User: How can a nanobody cover exposed aromatic and aliphatic side chains while satisfying the polar groups around them? That is the problem at this site on a glutaredoxin domain-containing protein from Actinomycetes.

Target: MPDLTRTMSHRDDALRVVMWTKPGCAACARTEKLLTRHDVPVLEEDMTAEILQFAADMGFREAPVVLGVRPDGTSTWWAGLDFTRIAEFVGLARKERDHV

Starting nanobody: QVQLVESGGGLAQAGGSLRLSCAASGRLSGINLMAWFRQPPGKEREFVAAGEWNSDNTYYADSVKGRFTISRDNAKNTVYLQMNSLKPEDTAVYYCAALDVNLSTSVSLRWYWGQGTQVTVSS

Modelled complex:
């Protein structure tokens, strides 16, 4: 029986990734593809003036701007194509599947 | 709401150190980051450092990296900025800030700000 909580969860502590993206962003497309291929739920948002200012303040110079939310409710930010963060969240999704 | 109270500002000599504190209170459940910003005389407010509330991840402006350290005490809901090797360019009003992230119906980000504490570094 597949774990249905990963496909439609609205809980604050559910594994998911929020991506702020812009048109024509190869790193955004690659990040989304790697995460979704491995069953990480991804919510895409357009880059707004608010997020651009936040990115500038944090020193994020690349798209996407990403917020990863872990199953325990903790979260983390990253920017650009970050294989270490992608691997972390792919690993978390694998643990959710194996937790039958 | 979130209330933030800074302390620890004052006068320092170049090469010296100061430690700023920021006590957070109120509704903290949505707080994602604690951060320090500063406003030098006659300049716009600029980012200094941030720490994630629920992890050890930290972020620093290039101008302070290696000299300033953000840390936290979760039991006291307090964040610190240890400022070492101070320079006259570090003179500013320092603000504590907390980032509230709401993911419930739409994604939104909101900063809450403290009142600021003056740091003055003389040569």
């Amino acid at each position: 029986m597949p774990d249905l909580t990963r496909t439609m969860s609205h809980r604050d502590d559910a594994l998911r990734v929020v991506m702020w993206t812009k048109p024509g962003c190869a790193a955004c497309a690659r990040t989304e593809k790697l995460l979704t291929r491995h069953d990480v739920p991804v919510l895409e948002e357009d880059m707004t003036a608010e997020i651009l200012q936040f990115a500038a303040d944090m020193g994020f110079r690349e798209a996407p701007v990403v917020l990863g939310v872990r199953p325990d409710g903790t979260s983390t930010w990253w920017a650009g194509l970050d294989f270490t963060r992608i691997a972390e969240f792919v690993g978390l999704a694998r643990k959710e599947r194996d937790h039958v | 709401q979130v209330q933030l109270v800074e302390s620890g500002g004052g006068l320092a000599q170049a090469g010296g150190s100061l430690r700023l504190s920021c006590a957070a209170s109120g509704r903290l459940s949505g707080i994602n980051l604690m951060a320090w910003f500063r406003q030098p005389p006659g300049k716009e407010r600029e980012f200094v450092a941030a720490g994630e509330w629920n992890s050890d991840n930290t972020y620093y402006a290039d101008s302070v990296k290696g000299r300033f350290t953000i840390s936290r005490d979760n039991a006291k809901n307090t964040v610190y900025l240890q400022m070492n090797s101070l320079k006259p360019e570090d003179t500013a009003v320092y603000y504590c800030a907390a980032l509230d992230v709401n993911l419930s119906t739409s994604v939104s980000l909101r900063w809450y700000w403290g009142q600021g504490t003056q740091v003055t570094v003389s040569s």

Model: It needs nonpolar surfaces that fit together, and partners for the polar groups it buries. All structures and binding outcomes here are computed, with none measured experimentally. Numbering runs sequentially along each chain, not by an antibody scheme, and mutations are always in the binder.

User: Is E52L/Y59F/V101W likely to strengthen binding?

Model: No, it probably weakens it greatly. In the starting design, E52 hydrogen-bonds to target T76 and the W77 backbone, Y59 rests against target M58 and F60, and V101 grazes target L67 and W77. The variant cannot be placed reliably. Lost hydrogen bonds or crowding by tryptophan could be responsible.

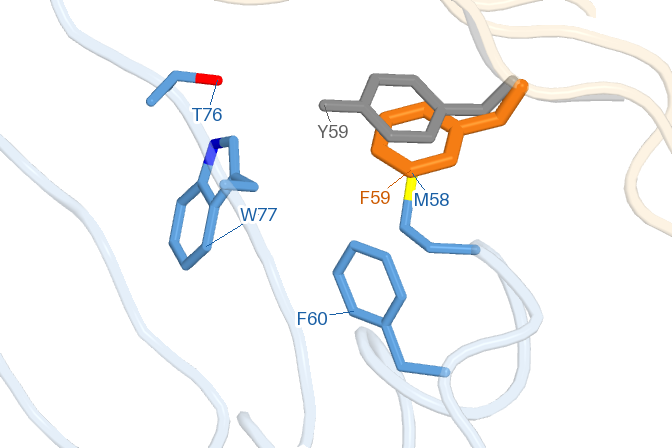
Y59F, overlaid on the earlier pose, with the old side chain gray, the new one orange and target M58, F60, T76 and W77 blue. Each close-up shows one of several predicted models, with close polar atoms joined by dashes; the text counts only contacts that most of the models share.

User: Before I order E52D/L99W, does it hurt binding?

Model: Yes, predicted binding suffers badly, and no dependable pose emerges. Aspartate may be too short for E52's hydrogen bonds, or tryptophan too large where L99 meets target F54.

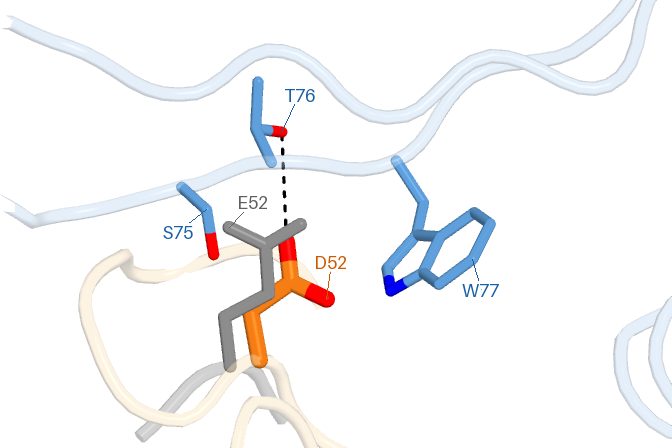
E52D beside target S75, T76 and W77.

User: Is L99G/S108D bad news for binding?

Model: Yes, binding is predicted to fall sharply, with the new contacts uncertain. Glycine removes the side chain touching target F54 and may loosen CDR3. S108 has no stable contact, but adding a charge there could also matter.

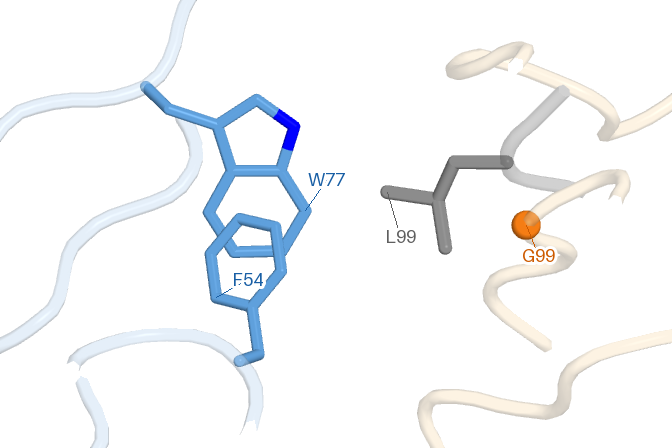
L99G near target F54 and W77.

User: Should N32M/S108R be avoided?

Model: Yes, modelled binding drops steeply. N32 in CDR1 hydrogen-bonds to target S75 and W77 and lies against the latter. In a shifted pose, methionine trades all this for contact with target L67, while R108 only brushes target E50. The missing hydrogen bonds are a plausible cost.

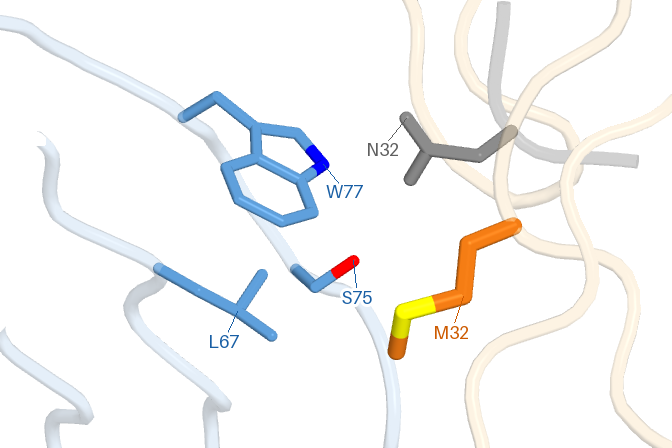
N32M among target L67, S75 and W77.

User: Should N32T be considered a gain-of-binding variant?

Model: Yes, it gains predicted binding and becomes the working design. Threonine gives up the bond to target S75 but still hydrogen-bonds to and touches W77, and it adds contact with L67. Its hydroxyl and methyl seem to suit this mixed surface. The pose shifts, bringing binder L99 and V101 against target W77.

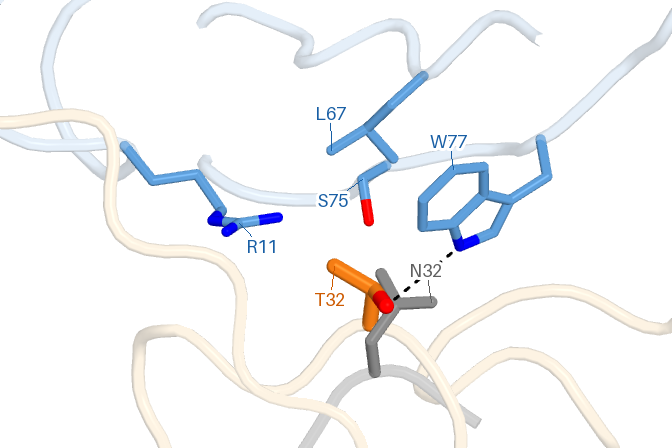
N32T with target R11, L67, S75 and W77.

User: Could Y59L weaken the interaction?

Model: Yes, it likely weakens it greatly. Tyrosine spans target M58 and F60, whereas leucine reaches only M58. The pose shifts, and T32 loses its packing against target W77. The broad ring may help hold the binder in position.

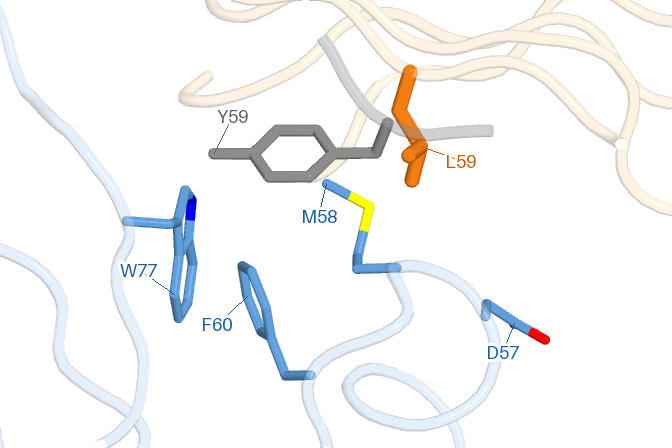
Y59L near target D57, M58, F60 and W77.

User: Is L103A likely to strengthen binding?

Model: No, it is predicted to weaken it substantially. In the working design, L103 of CDR3 lies against target R16 and V18. Alanine keeps only R16, and the binder adopts a different pose, suggesting that a larger side chain anchors this loop.

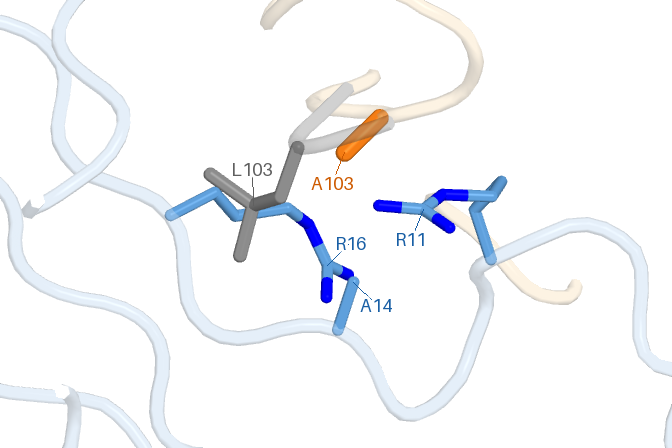
L103A near target R11, A14 and R16, with the old binder overlaid on the new pose.

User: Before S104T goes on the order sheet, does it hurt binding?

Model: No, it is predicted to be essentially neutral. Neither side chain makes a lasting target contact, so the extra methyl apparently adds little. The working design keeps S104.

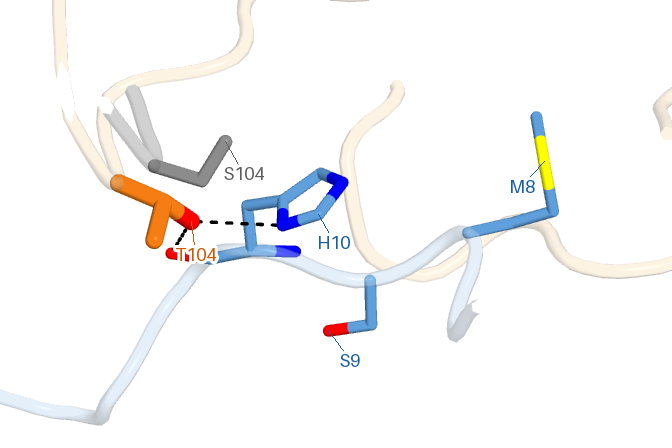
S104T with target M8, S9 and H10.

User: Is T32H/L103I bad news?

Model: Yes, computed binding suffers heavily. Histidine touches and hydrogen-bonds to target S75, abandoning threonine's contacts with target L67 and W77, and binder L33 loses W77 too. Isoleucine retains target R16 and V18, making histidine the likelier cause.

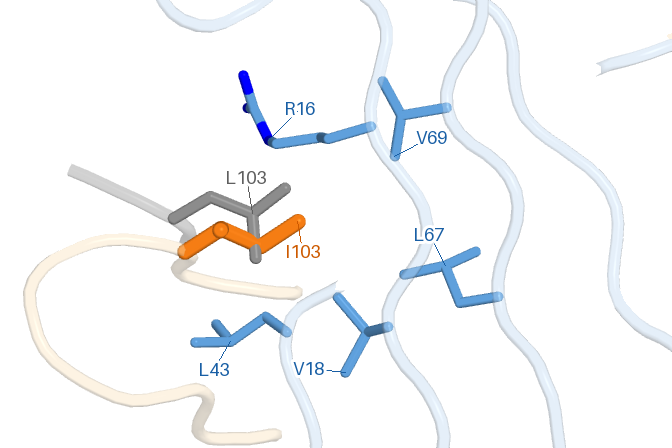
L103I among target R16, V18, L43, L67 and V69.

User: Should T32H/L103P/V107P be avoided?

Model: Yes, predicted binding drops sharply, and the pose is different. H32 touches target L67 and bonds to S75, again without W77. P103 keeps target R16 but exchanges V18 for L43. P107 loses valine's contacts with target V18, W20, L43 and E45. The prolines may also distort CDR3.

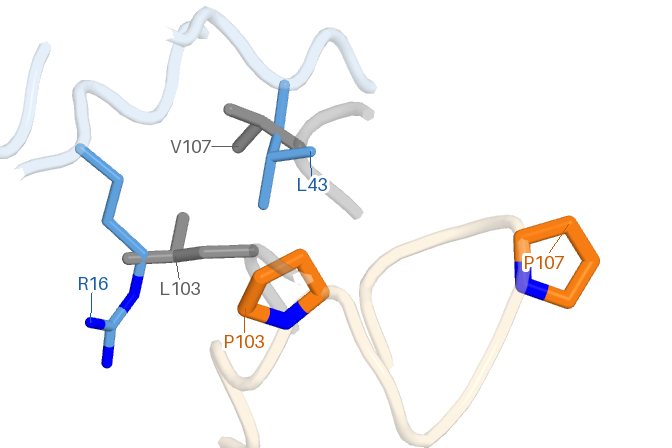
L103P/V107P near target R16 and L43, with the old binder overlaid on the new pose.

User: Does N54S/L103I count as a gain-of-binding variant?

Model: Yes, it gains modelled binding, and both mutations join N32T in the working design. Binder position 54 still touches target T74, and 103 still touches target R16 and V18. These contacts do not explain the gain or show which mutation supplies it.

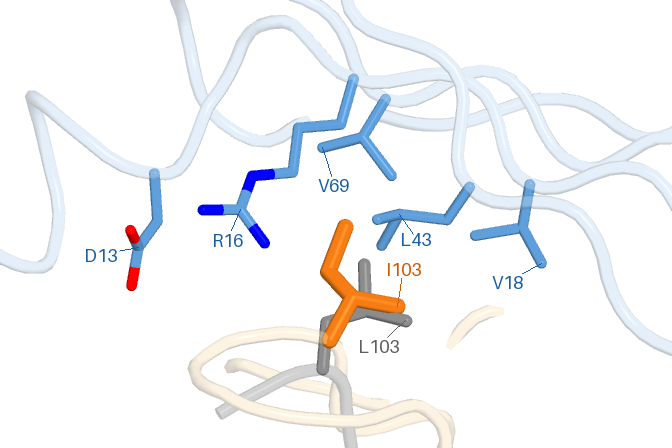
L103I with target D13, R16, V18, L43 and V69.

User: Could S54H/N57E/L109Q weaken the interaction?

Model: Yes, it is expected to. H54 keeps target T74 and adds hydrogen bonds to S75, but E57 loses asparagine's bond to target T76. Q109 keeps target I51 while losing W20. The losses may outweigh the new bonds.

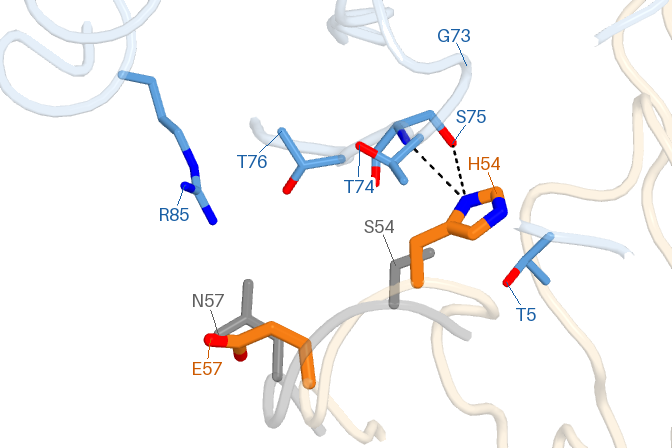
S54H/N57E near target T74, S75, T76 and R85.

User: Is I103Y/S104G likely to strengthen binding?

Model: No, the prediction is neutral, so the working design stays. Y103 adds a hydrogen bond to target R16 and swaps V18 for L43, while position 104 remains unengaged. Elsewhere, contacts form with target E45 and F54 as some with M58 and W77 disappear, perhaps cancelling out.

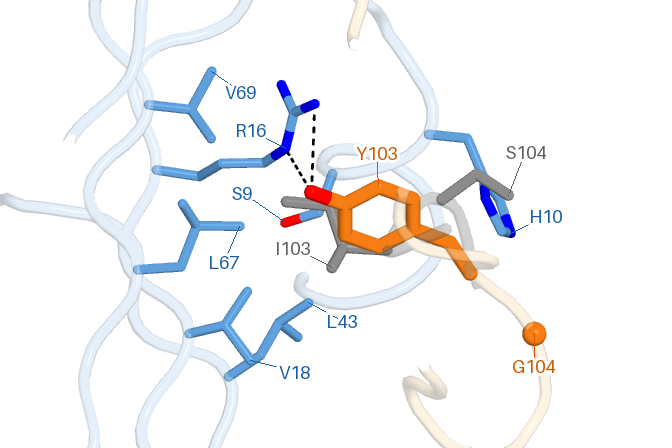
I103Y/S104G with target S9, H10, R16, V18 and L43.

User: Before I order L33V/S104G/L109T, does it hurt binding?

Model: No, it is predicted to help, and all three mutations enter the working design. V33 keeps target F54 but releases M58 and W77. T109 replaces leucine's packing against target W20 and I51 with a hydrogen bond to E50. G104, like serine, has no lasting contact. The pose shifts and binder W111 meets target E50, so the smaller side chains may let the binder settle against that helix. No single mutation can take the credit.

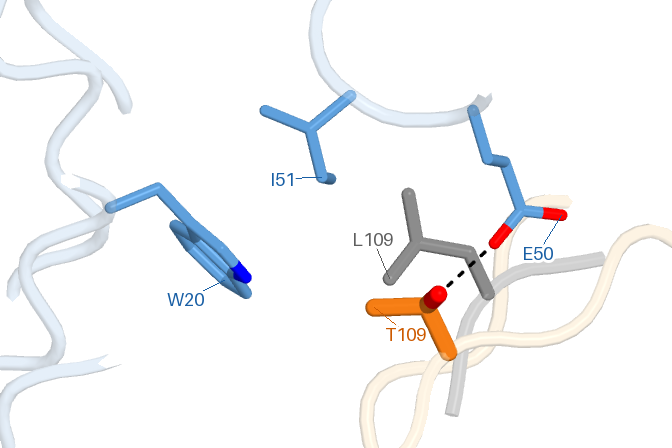
L109T beside target W20, E50 and I51.

User: Is S29K/G30S/I31A bad news for binding?

Model: Yes, predicted binding suffers severely. The G30 backbone hydrogen-bonds to target R11, while S29 and I31 skim the target around M8 and R11. The variant has no trustworthy pose. CDR1 may need glycine's backbone freedom, though either neighbouring mutation could contribute.

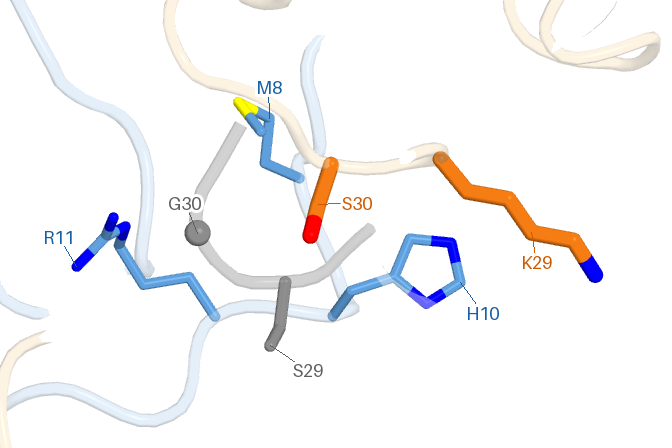
S29K/G30S, overlaid on the earlier pose, near target M8, H10 and R11.

User: Should A50M/L99V be avoided?

Model: Yes, computed binding drops greatly. M50 keeps alanine's contact with target M58 and adds F54, but the pose shifts and binder F47 loses M58. V99 holds target F54 but no longer reaches W77. Binder W111 gains a hydrogen bond to target E50, apparently too little to offset possible crowding at 50 and shorter reach at 99.

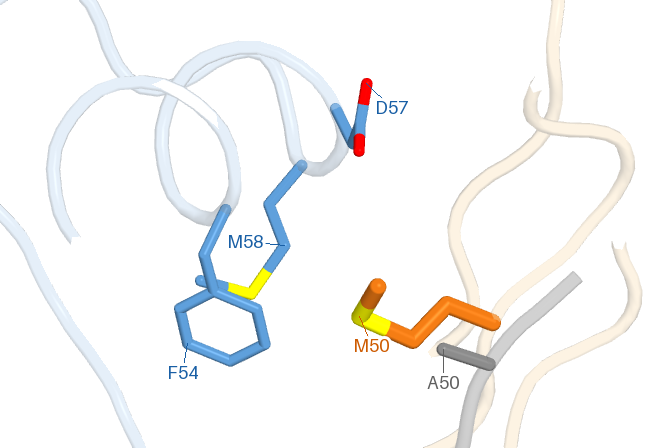
A50M beside target F54, D57 and M58.

User: Which design comes out best overall?

Model: The one carrying N32T/L33V/N54S/L103I/S104G/L109T. It is predicted to bind far better than the start, with a confidently modelled interface.

Final nanobody: QVQLVESGGGLAQAGGSLRLSCAASGRLSGITVMAWFRQPPGKEREFVAAGEWSSDNTYYADSVKGRFTISRDNAKNTVYLQMNSLKPEDTAVYYCAALDVNIGTSVSTRWYWGQGTQVTVSS

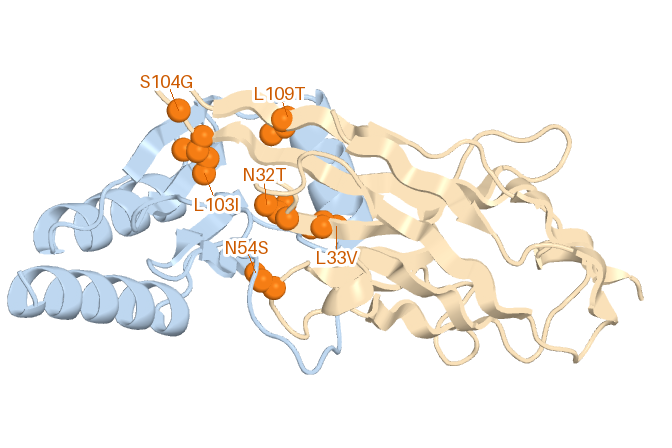
The final complex, with the target pale blue, the binder pale orange and side chains that differ from the start as orange spheres.

User: What does this target want from a binder?

Model: The predictions favor closely fitted nonpolar cover. Binder V33, L99 and W111 meet target F54, while L99 and V101 meet target W77. Binder F47 and a small A50 sit against target M58, and aromatic Y59 spans target M58 and F60. Branched I103 and V107 cover the target strands around V18.

They also favor well-placed polar groups: threonine at 32 bonding to target W77, glutamate at 52 reaching target T76 and the W77 backbone, threonine at 109 bonding to target E50, and the G30 backbone meeting target R11. The final model also places target M1 and D3 against the binder, though no variant isolates their contribution.

Binder position 104 appears tolerant of small residues. The predictions argue most directly against leucine at 59 and alanine at 103. From combined mutations, they also disfavor methionine or histidine at 32, replacing E52 or L99, enlarging A50, prolines at 103 and 107, and rewriting positions 29 to 31.